# Substitutions in a nanobody against a DUF4156 domain-containing protein

The target is a DUF4156 domain-containing protein from Alphaproteobacteria.

Target sequence: MSKPPMRPLRSLARAALVVLALSLGGCSRDYFFEGNEYSNPMTVNRIKDLYRARDTCLAKNAVASDTSNSDVASIARAVALSCGAETDRLITATNVDRDPKVTLAIRNDTDQRATLYVMRAQR

Starting nanobody, numbered sequentially along the chain: QLQLVESGGGLVQAGGSMRLSCAASGTSLILYVGWHRQAPGKQRELVAKIIQGKTGYDDSVKGRFTISRDNTKNTVYLQMNSLKVEDTAVYYCAAALVLNLDKTYWGQGTQVTVSS

In silico complex, binder last:
Amino acid sequence: MSKPPMRPLRSLARAALVVLALSLGGCSRDYFFEGNEYSNPMTVNRIKDLYRARDTCLAKNAVASDTSNSDVASIARAVALSCGAETDRLITATNVDRDPKVTLAIRNDTDQRATLYVMRAQR
Amino acid sequence: QLQLVESGGGLVQAGGSMRLSCAASGTSLILYVGWHRQAPGKQRELVAKIIQGKTGYDDSVKGRFTISRDNTKNTVYLQMNSLKVEDTAVYYCAAALVLNLDKTYWGQGTQVTVSS
């Protein structure tokens, strides 16, 4: 059983890298600091925004739903269906090849998220 | 639960060709795959990427390297032609899943050595 014996001097190297990037004034952050930025960051960020929009819709509709009908699964299905436009935009952006496995995975994920939001709202 | 395994590396003469493979296993709905490389003493750098059928390359490899994907085998390839000594590095594949774009999965790497 061993622990990492010491901290590397990463903070000094990172500080120098940041200062150099700012000092050069012309280099885009795309080269050093934005992670997978070479992967077309507009496309990835758009998909992340569409996930956020879907989840916001689910959370809003879960709070607004009538909980007097105590069946969580039925309420979650209705919540997911109420956010169909947001889910469809997400599917269109992520599933350009129209692979039915991707569509099904996103719809199943949406149902699972709706269930979690409904359960949270019934606290 | 996504596992990536690189293969196909080894020793090759300058001007030669080599094909790397990245086999994905486990439950995967892969949105993005990239090939990265790290030479001794250098930072890891993106070499080639494929997202939704669109490809991109670092300027140092354009025209020499080709990324492709075989969805039926859940495998991504990097065809490397006209290899140079400067291409010597450990090559890693990396992937992001359609359901979680904030996590990047990495393989263990495969060594490519280009001798003159």

All structures and effects on binding described here are computed predictions, not measurements.

1. Binder Leu29 to Asp alters a CDR1 residue that grazes target Lys101, Val102 and Ala105. The prediction marks this as a loss for binding, and the starting design remains the incumbent. No reliable pose emerges, so contacts cannot explain the result.

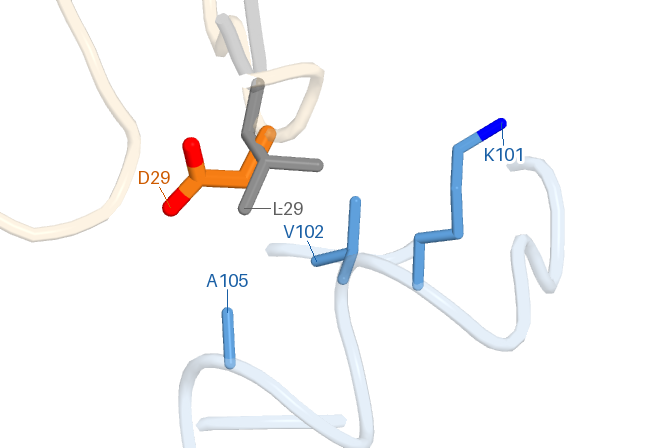
Leu29 to Asp, with the old side chain gray, the new one orange, and target Lys101, Val102 and Ala105 blue. In every panel, a dashed line is a polar contact in that particular model; the description keeps to bonds found in a majority of the models.

2. Binder Lys49 to Tyr and Gln52 to Phe both change CDR2. Lys49 hydrogen-bonds to the target's Tyr38 backbone and rests against Tyr38 and Ser39; Gln52 bonds to the target's Ala93 and Thr94 backbones and contacts Val96. With both substitutions, affinity is expected to fall, and neither is kept. The pose is uncertain; bulky rings may disrupt the backbone bonds, but neither can be blamed alone.

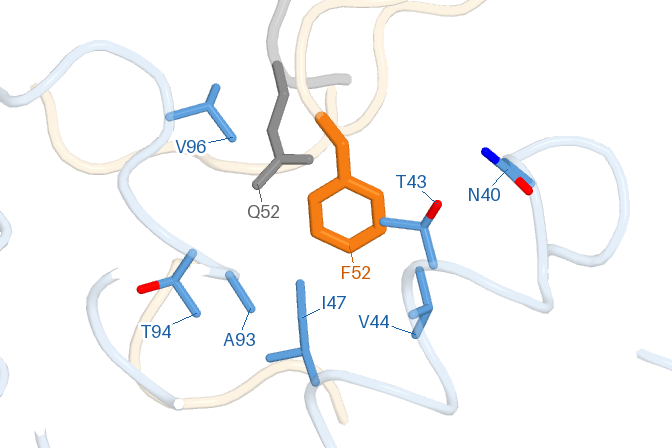
Gln52 to Phe, overlaid on the earlier pose, near target Ala93, Thr94 and Val96.

3. Binder Tyr32 to Thr shrinks a CDR1 residue with no consistent target contact. With Thr installed, the variant is predicted to be a superior binder and becomes the incumbent. Thr32 meets target Phe32 in a shifted pose, which the smaller side chain may permit.

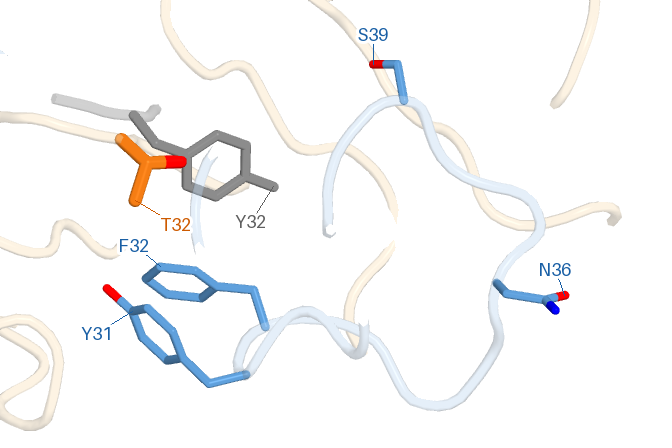
Tyr32 to Thr beside target Tyr31, Phe32, Asn36 and Ser39.

4. Binder Leu101 to Glu replaces a CDR3 side chain lying against target Ile47 and Lys48. According to the prediction, this variant binds far worse than the incumbent, which stands. It cannot be placed reliably. Despite the nearby lysine's charge, this helical surface probably needs hydrophobic cover, and burying a carboxylate is costly.

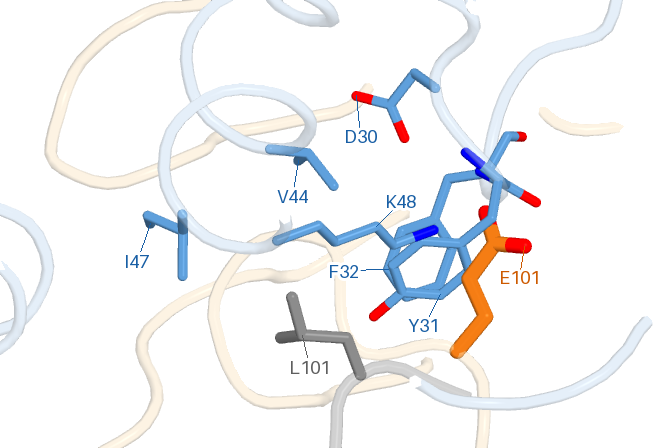
Leu101 to Glu, overlaid on the earlier pose, near target Ile47 and Lys48.

5. Binder Val98 to Arg changes a CDR3 residue that nestles against target Thr94, Val102 and Ile106 while its backbone hydrogen-bonds to target Tyr51. The model estimates diminished binding, so Val stays. Arg keeps the Tyr51 bond and Val102 contact and adds a bond to the Thr94 backbone. However, the pose moves, packing against Thr94 and Ile106 disappears, and binder Leu99 leaves target Ala105. The lost packing apparently outweighs the new bond.

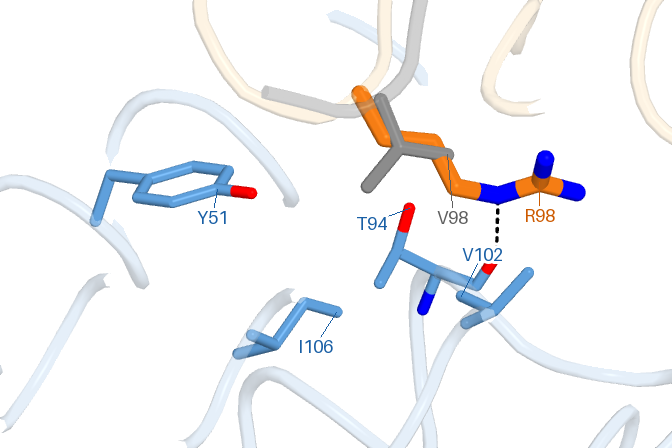
Val98 to Arg among target Tyr51, Thr94, Val102 and Ile106.

6. Binder Lys49 to Glu accompanies Ala96 to Leu in CDR3. In the incumbent, Lys49 leans on target Phe32, which Ala96 only brushes. The computed verdict is a win for binding, and both substitutions carry forward. In a new pose, Glu49 hydrogen-bonds to target Tyr31 and the Asn40 backbone and contacts Tyr31 and Ser39, while Leu96 reaches target Val44. Binder Thr55 gains bonds to target Asp30 and Tyr31, and binder Leu29 meets target Lys101. Polar pairing and added hydrophobic contact may both contribute.

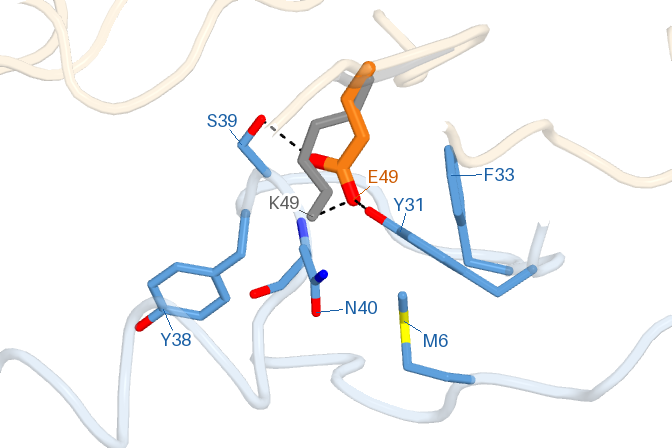
Lys49 to Glu, with the old binder overlaid on the new pose, near target Tyr31, Ser39 and Asn40.

7. Binder Lys54 to Glu, in CDR2, is paired with Leu96 to Tyr. Lys54 skims target Tyr31, and Leu96 sits against target Val44. Should the binder carry both, its predicted affinity falls, so the incumbent stays. Glu54 only grazes target Arg29 and Tyr31, while Tyr96 turns to target Tyr38 and Ser39. Binder Leu31 and Gln52 gain contact with target Thr94, but Gln52 loses its bond to target Ala93. Giving up that bond and Val44 may explain the decline.

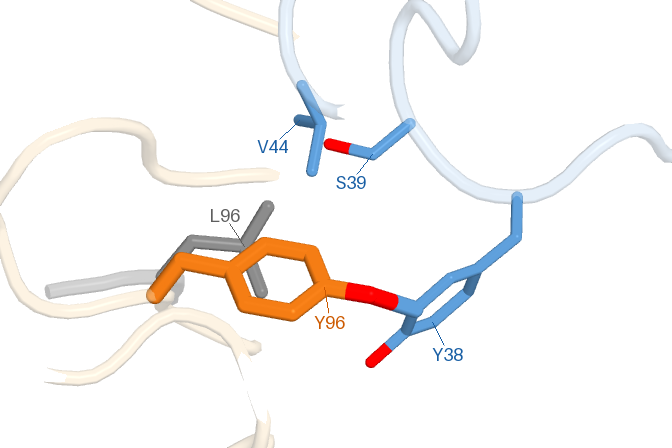
Leu96 to Tyr with target Tyr38, Ser39 and Val44.

8. Binder Gly34 to Gln in CDR1 and Gly53 to Tyr in CDR2 add side chains where there is no stable target contact. The result is modelled as a roughly equivalent binder and is not adopted. Gln34 brushes target Tyr38, and Tyr53 lies against target Val96 and Asp97, but binder Leu29 leaves target Lys101. These changes may cancel.

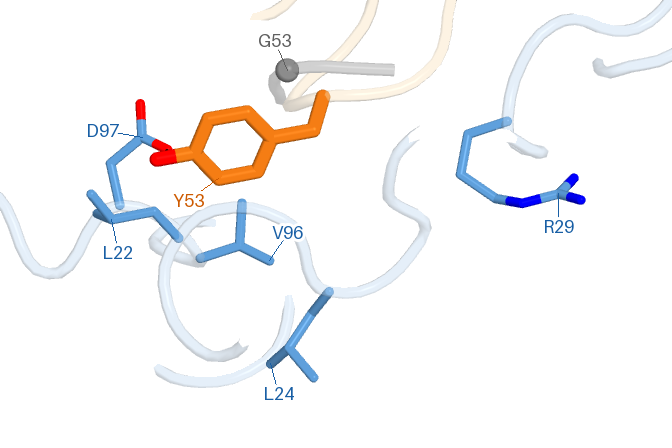
Gly53 to Tyr near target Val96 and Asp97.

9. Binder Thr32 to Tyr comes with Thr55 to Ala in CDR2. Thr32 hydrogen-bonds to target Ser39; Thr55 bonds to target Asp30 and, backbone to backbone, to Tyr31. The variant is predicted to bind better than the incumbent and replaces it. The binder repositions, leaving Tyr32 just touching Ser39 and Ala55 without a steady partner. Binder Glu49 loses target Tyr31, and binder Leu29 loses target Lys101. These contact losses do not explain the improvement.

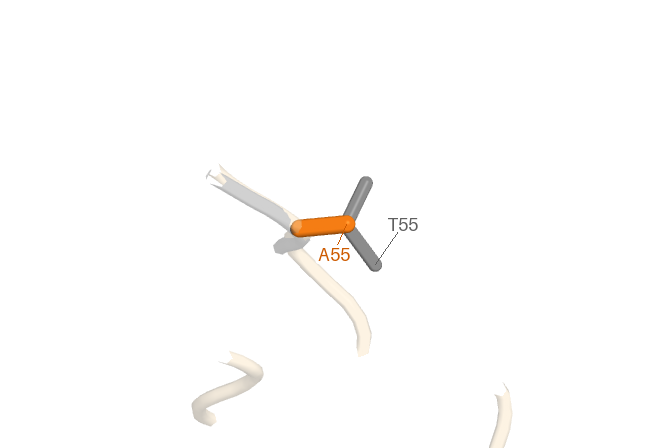
Thr55 to Ala, with the old binder overlaid on the new pose and no target residue close enough to draw.

10. Binder Leu96 to Phe and Lys103 to Val both alter CDR3, where Leu96 contacts target Val44 and Lys103 has no regular partner. The model estimates weaker binding, and both are dropped. Neither new residue holds a target contact in the shifted pose, although binder Leu29 regains target Lys101. As in variant 7, a ring may fit Val44 less well than Leu, though neither variant isolates that effect.

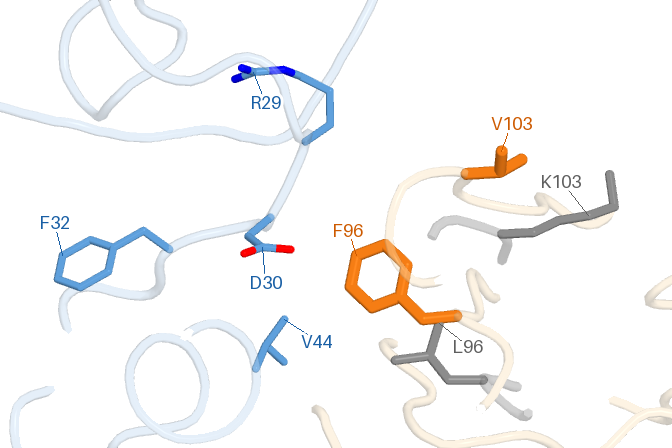
Leu96 to Phe and Lys103 to Val, with target Arg29, Asp30, Phe32 and Val44.

11. Binder Ile51 to Asn changes a CDR2 residue packed against target Thr43. The prediction calls this a heavy loss for binding, so Ile stays. Asn makes no lasting contact, and as the pose moves, binder Gln52 loses its bond to target Ala93 and binder Val98 leaves target Thr94. The branched hydrophobic side chain probably helps seat both loops.

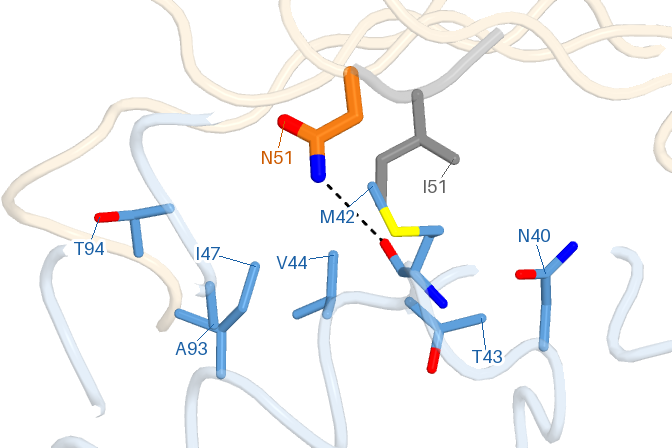
Ile51 to Asn near target Thr43, Ala93 and Thr94.

12. Binder Tyr32 to Leu replaces a ring that lightly touches target Ser39. With this substitution, affinity is expected to drop, and Tyr is retained. Leu32 meets target Tyr38 in an altered pose, and binder Leu29, Leu31 and Val98 gain target Lys101, Thr94 and Val102, respectively. Yet binder Gln52 loses its Ala93 bond and Val98 its Thr94 packing, target contacts that may matter more.

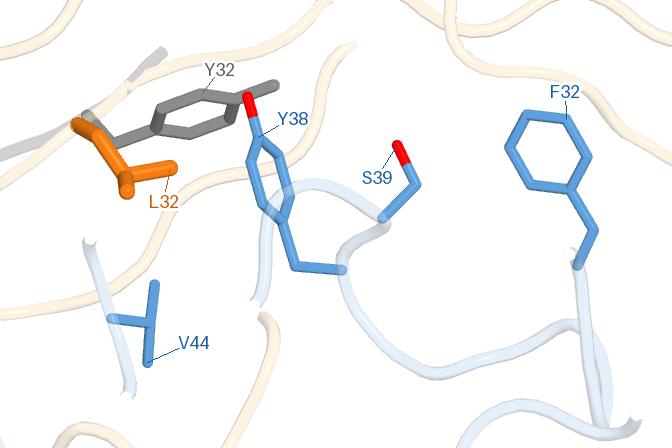
Tyr32 to Leu beside target Phe32, Tyr38, Ser39 and Val44.

13. Binder Tyr32 to Leu is now combined with Glu49 to Lys. Both old residues touch target Ser39, Tyr32 only faintly. With the pair installed, the variant is a predicted inferior binder and is set aside. In the shifted pose, Leu32 merely grazes target Val44 and Lys49 skims target Phe33 and Glu37, while binder Leu29 gains target Lys101. Because Leu32 alone is unfavorable, the contribution of Lys49 is unclear.

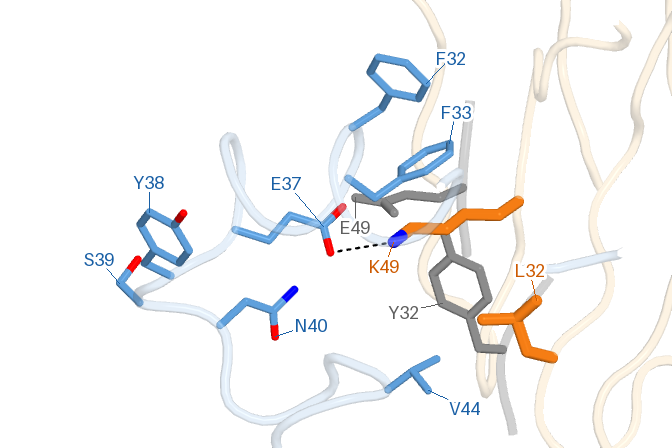
Glu49 to Lys and Tyr32 to Leu, with target Phe33, Glu37, Ser39 and Val44.

14. Binder Tyr32 to Arg puts a charge at the marginal contact with target Ser39. According to the prediction, this variant binds about as well as the incumbent, which is kept. The pose adjusts: Arg32 lies against target Tyr38, binder Glu49 recovers its bond and packing with target Tyr31, and binder Lys54 meets target Arg29. Like Tyr, Arg combines nonpolar surface with a polar tip, which may explain its tolerance.

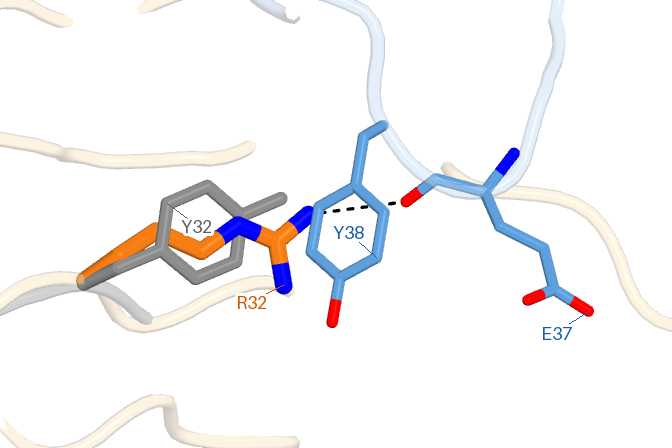
Tyr32 to Arg, with the old binder overlaid on the new pose, near target Glu37 and Tyr38.

15. Binder Glu49 to Lys and Ile51 to Val change the residues resting on target Ser39 and Thr43, respectively. The model estimates greatly diminished binding, and neither is adopted. The binder moves so that Lys49 contacts target Phe33, which Val51 scarcely reaches. Binder Leu31 loses target Ile47, and binder Val98 loses target Thr94. This fits a need for Ile at position 51, although the charge reversal may share responsibility.

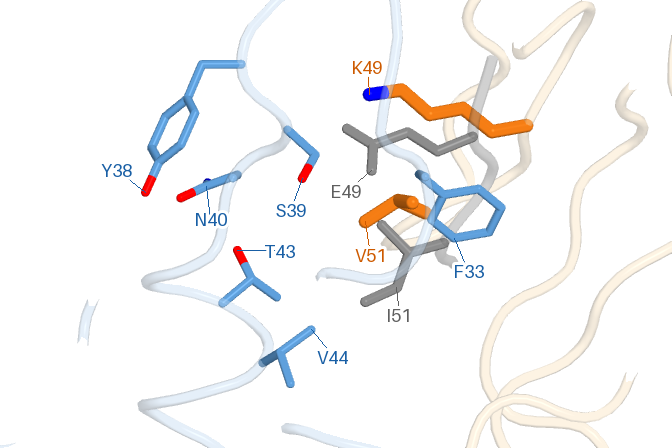
Glu49 to Lys and Ile51 to Val, with target Phe33, Ser39 and Thr43.

16. Binder Tyr32 to Ile joins Gln52 to Leu. Tyr32 brushes target Ser39, while Gln52 bonds to the target's Ala93 and Thr94 backbones and contacts Val96. The pair is a computed loss for binding and is discarded. In a changed pose, Ile32 meets target Tyr38, and Leu52 covers target Thr43, Thr94 and Val96. Binder Leu31 takes over target Thr94 from Val98, and binder Leu96 leaves target Val44. A leucine side chain cannot make glutamine's hydrogen bonds, which is plausibly part of the cost.

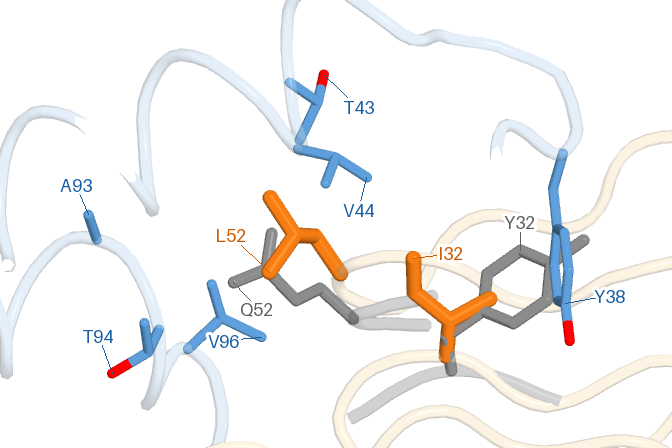
Gln52 to Leu and Tyr32 to Ile, with the old binder overlaid on the new pose, near target Tyr38, Thr43, Thr94 and Val96.

17. Binder Tyr32 to Phe and Lys103 to Phe replace, respectively, a residue grazing target Ser39 and one with no persistent contact. Should the binder carry both, its modelled affinity falls, so the incumbent stands. Binder Phe32 settles against target Phe32, Thr43, Val44 and Ile47, and binder Leu29, Leu31 and Val98 gain the same contacts as in variant 12. The shift, however, costs binder Gln52 its bond and Val98 its packing with target Thr94. The new hydrophobic contacts may draw the binder from a better seat.

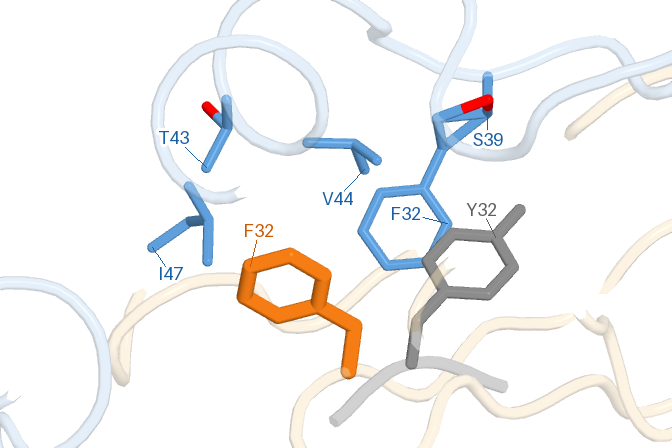
Tyr32 to Phe among target Phe32, Thr43, Val44 and Ile47.

The best design overall is variant 9: QLQLVESGGGLVQAGGSMRLSCAASGTSLILYVGWHRQAPGKQRELVAEIIQGKAGYDDSVKGRFTISRDNTKNTVYLQMNSLKVEDTAVYYCAALLVLNLDKTYWGQGTQVTVSS

It differs from the start by Lys49 to Glu, Thr55 to Ala and Ala96 to Leu, and is predicted to bind far better, with a confidently modelled interface.

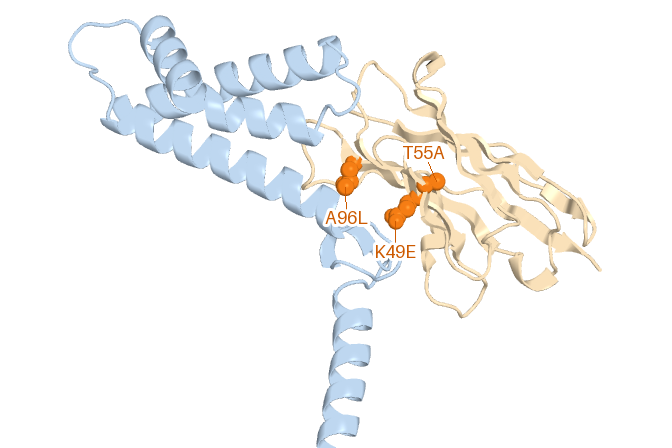
The final complex, with the target pale blue, the binder pale orange and the side chains that differ from the start as orange spheres.

Against this target, the predictions favor aliphatic side chains on the helices. Binder Ile51 covers target Thr43, Leu96 covers Val44, Leu31 covers Ile47, and Leu101 spans Ile47, Lys48 and Tyr51. Binder Val98 meets target Thr94 and Ile106 while its backbone bonds to Tyr51; binder Leu99 contacts target Ala105, Ile106 and Asp109, and binder Leu29 contacts target Val102. Binder Gln52 supplies an amide for the target's Ala93 and Thr94 backbones. Along the target loop, framework Leu46 meets Tyr38 and binder Glu49 meets Ser39. The benefits of binder Glu49, Ala55 and Leu96 are each seen only in paired substitutions.

The predictions most strongly disfavor a polar replacement for binder Ile51 or an acidic one for Leu101. They also disfavor Asp29, Arg98 and, less certainly, aromatic rings at binder position 96. At binder position 32, side chains bearing a polar group fare better than purely hydrophobic ones. Extra contacts tend not to pay when they cost Gln52 its backbone bonds or Val98 its packing.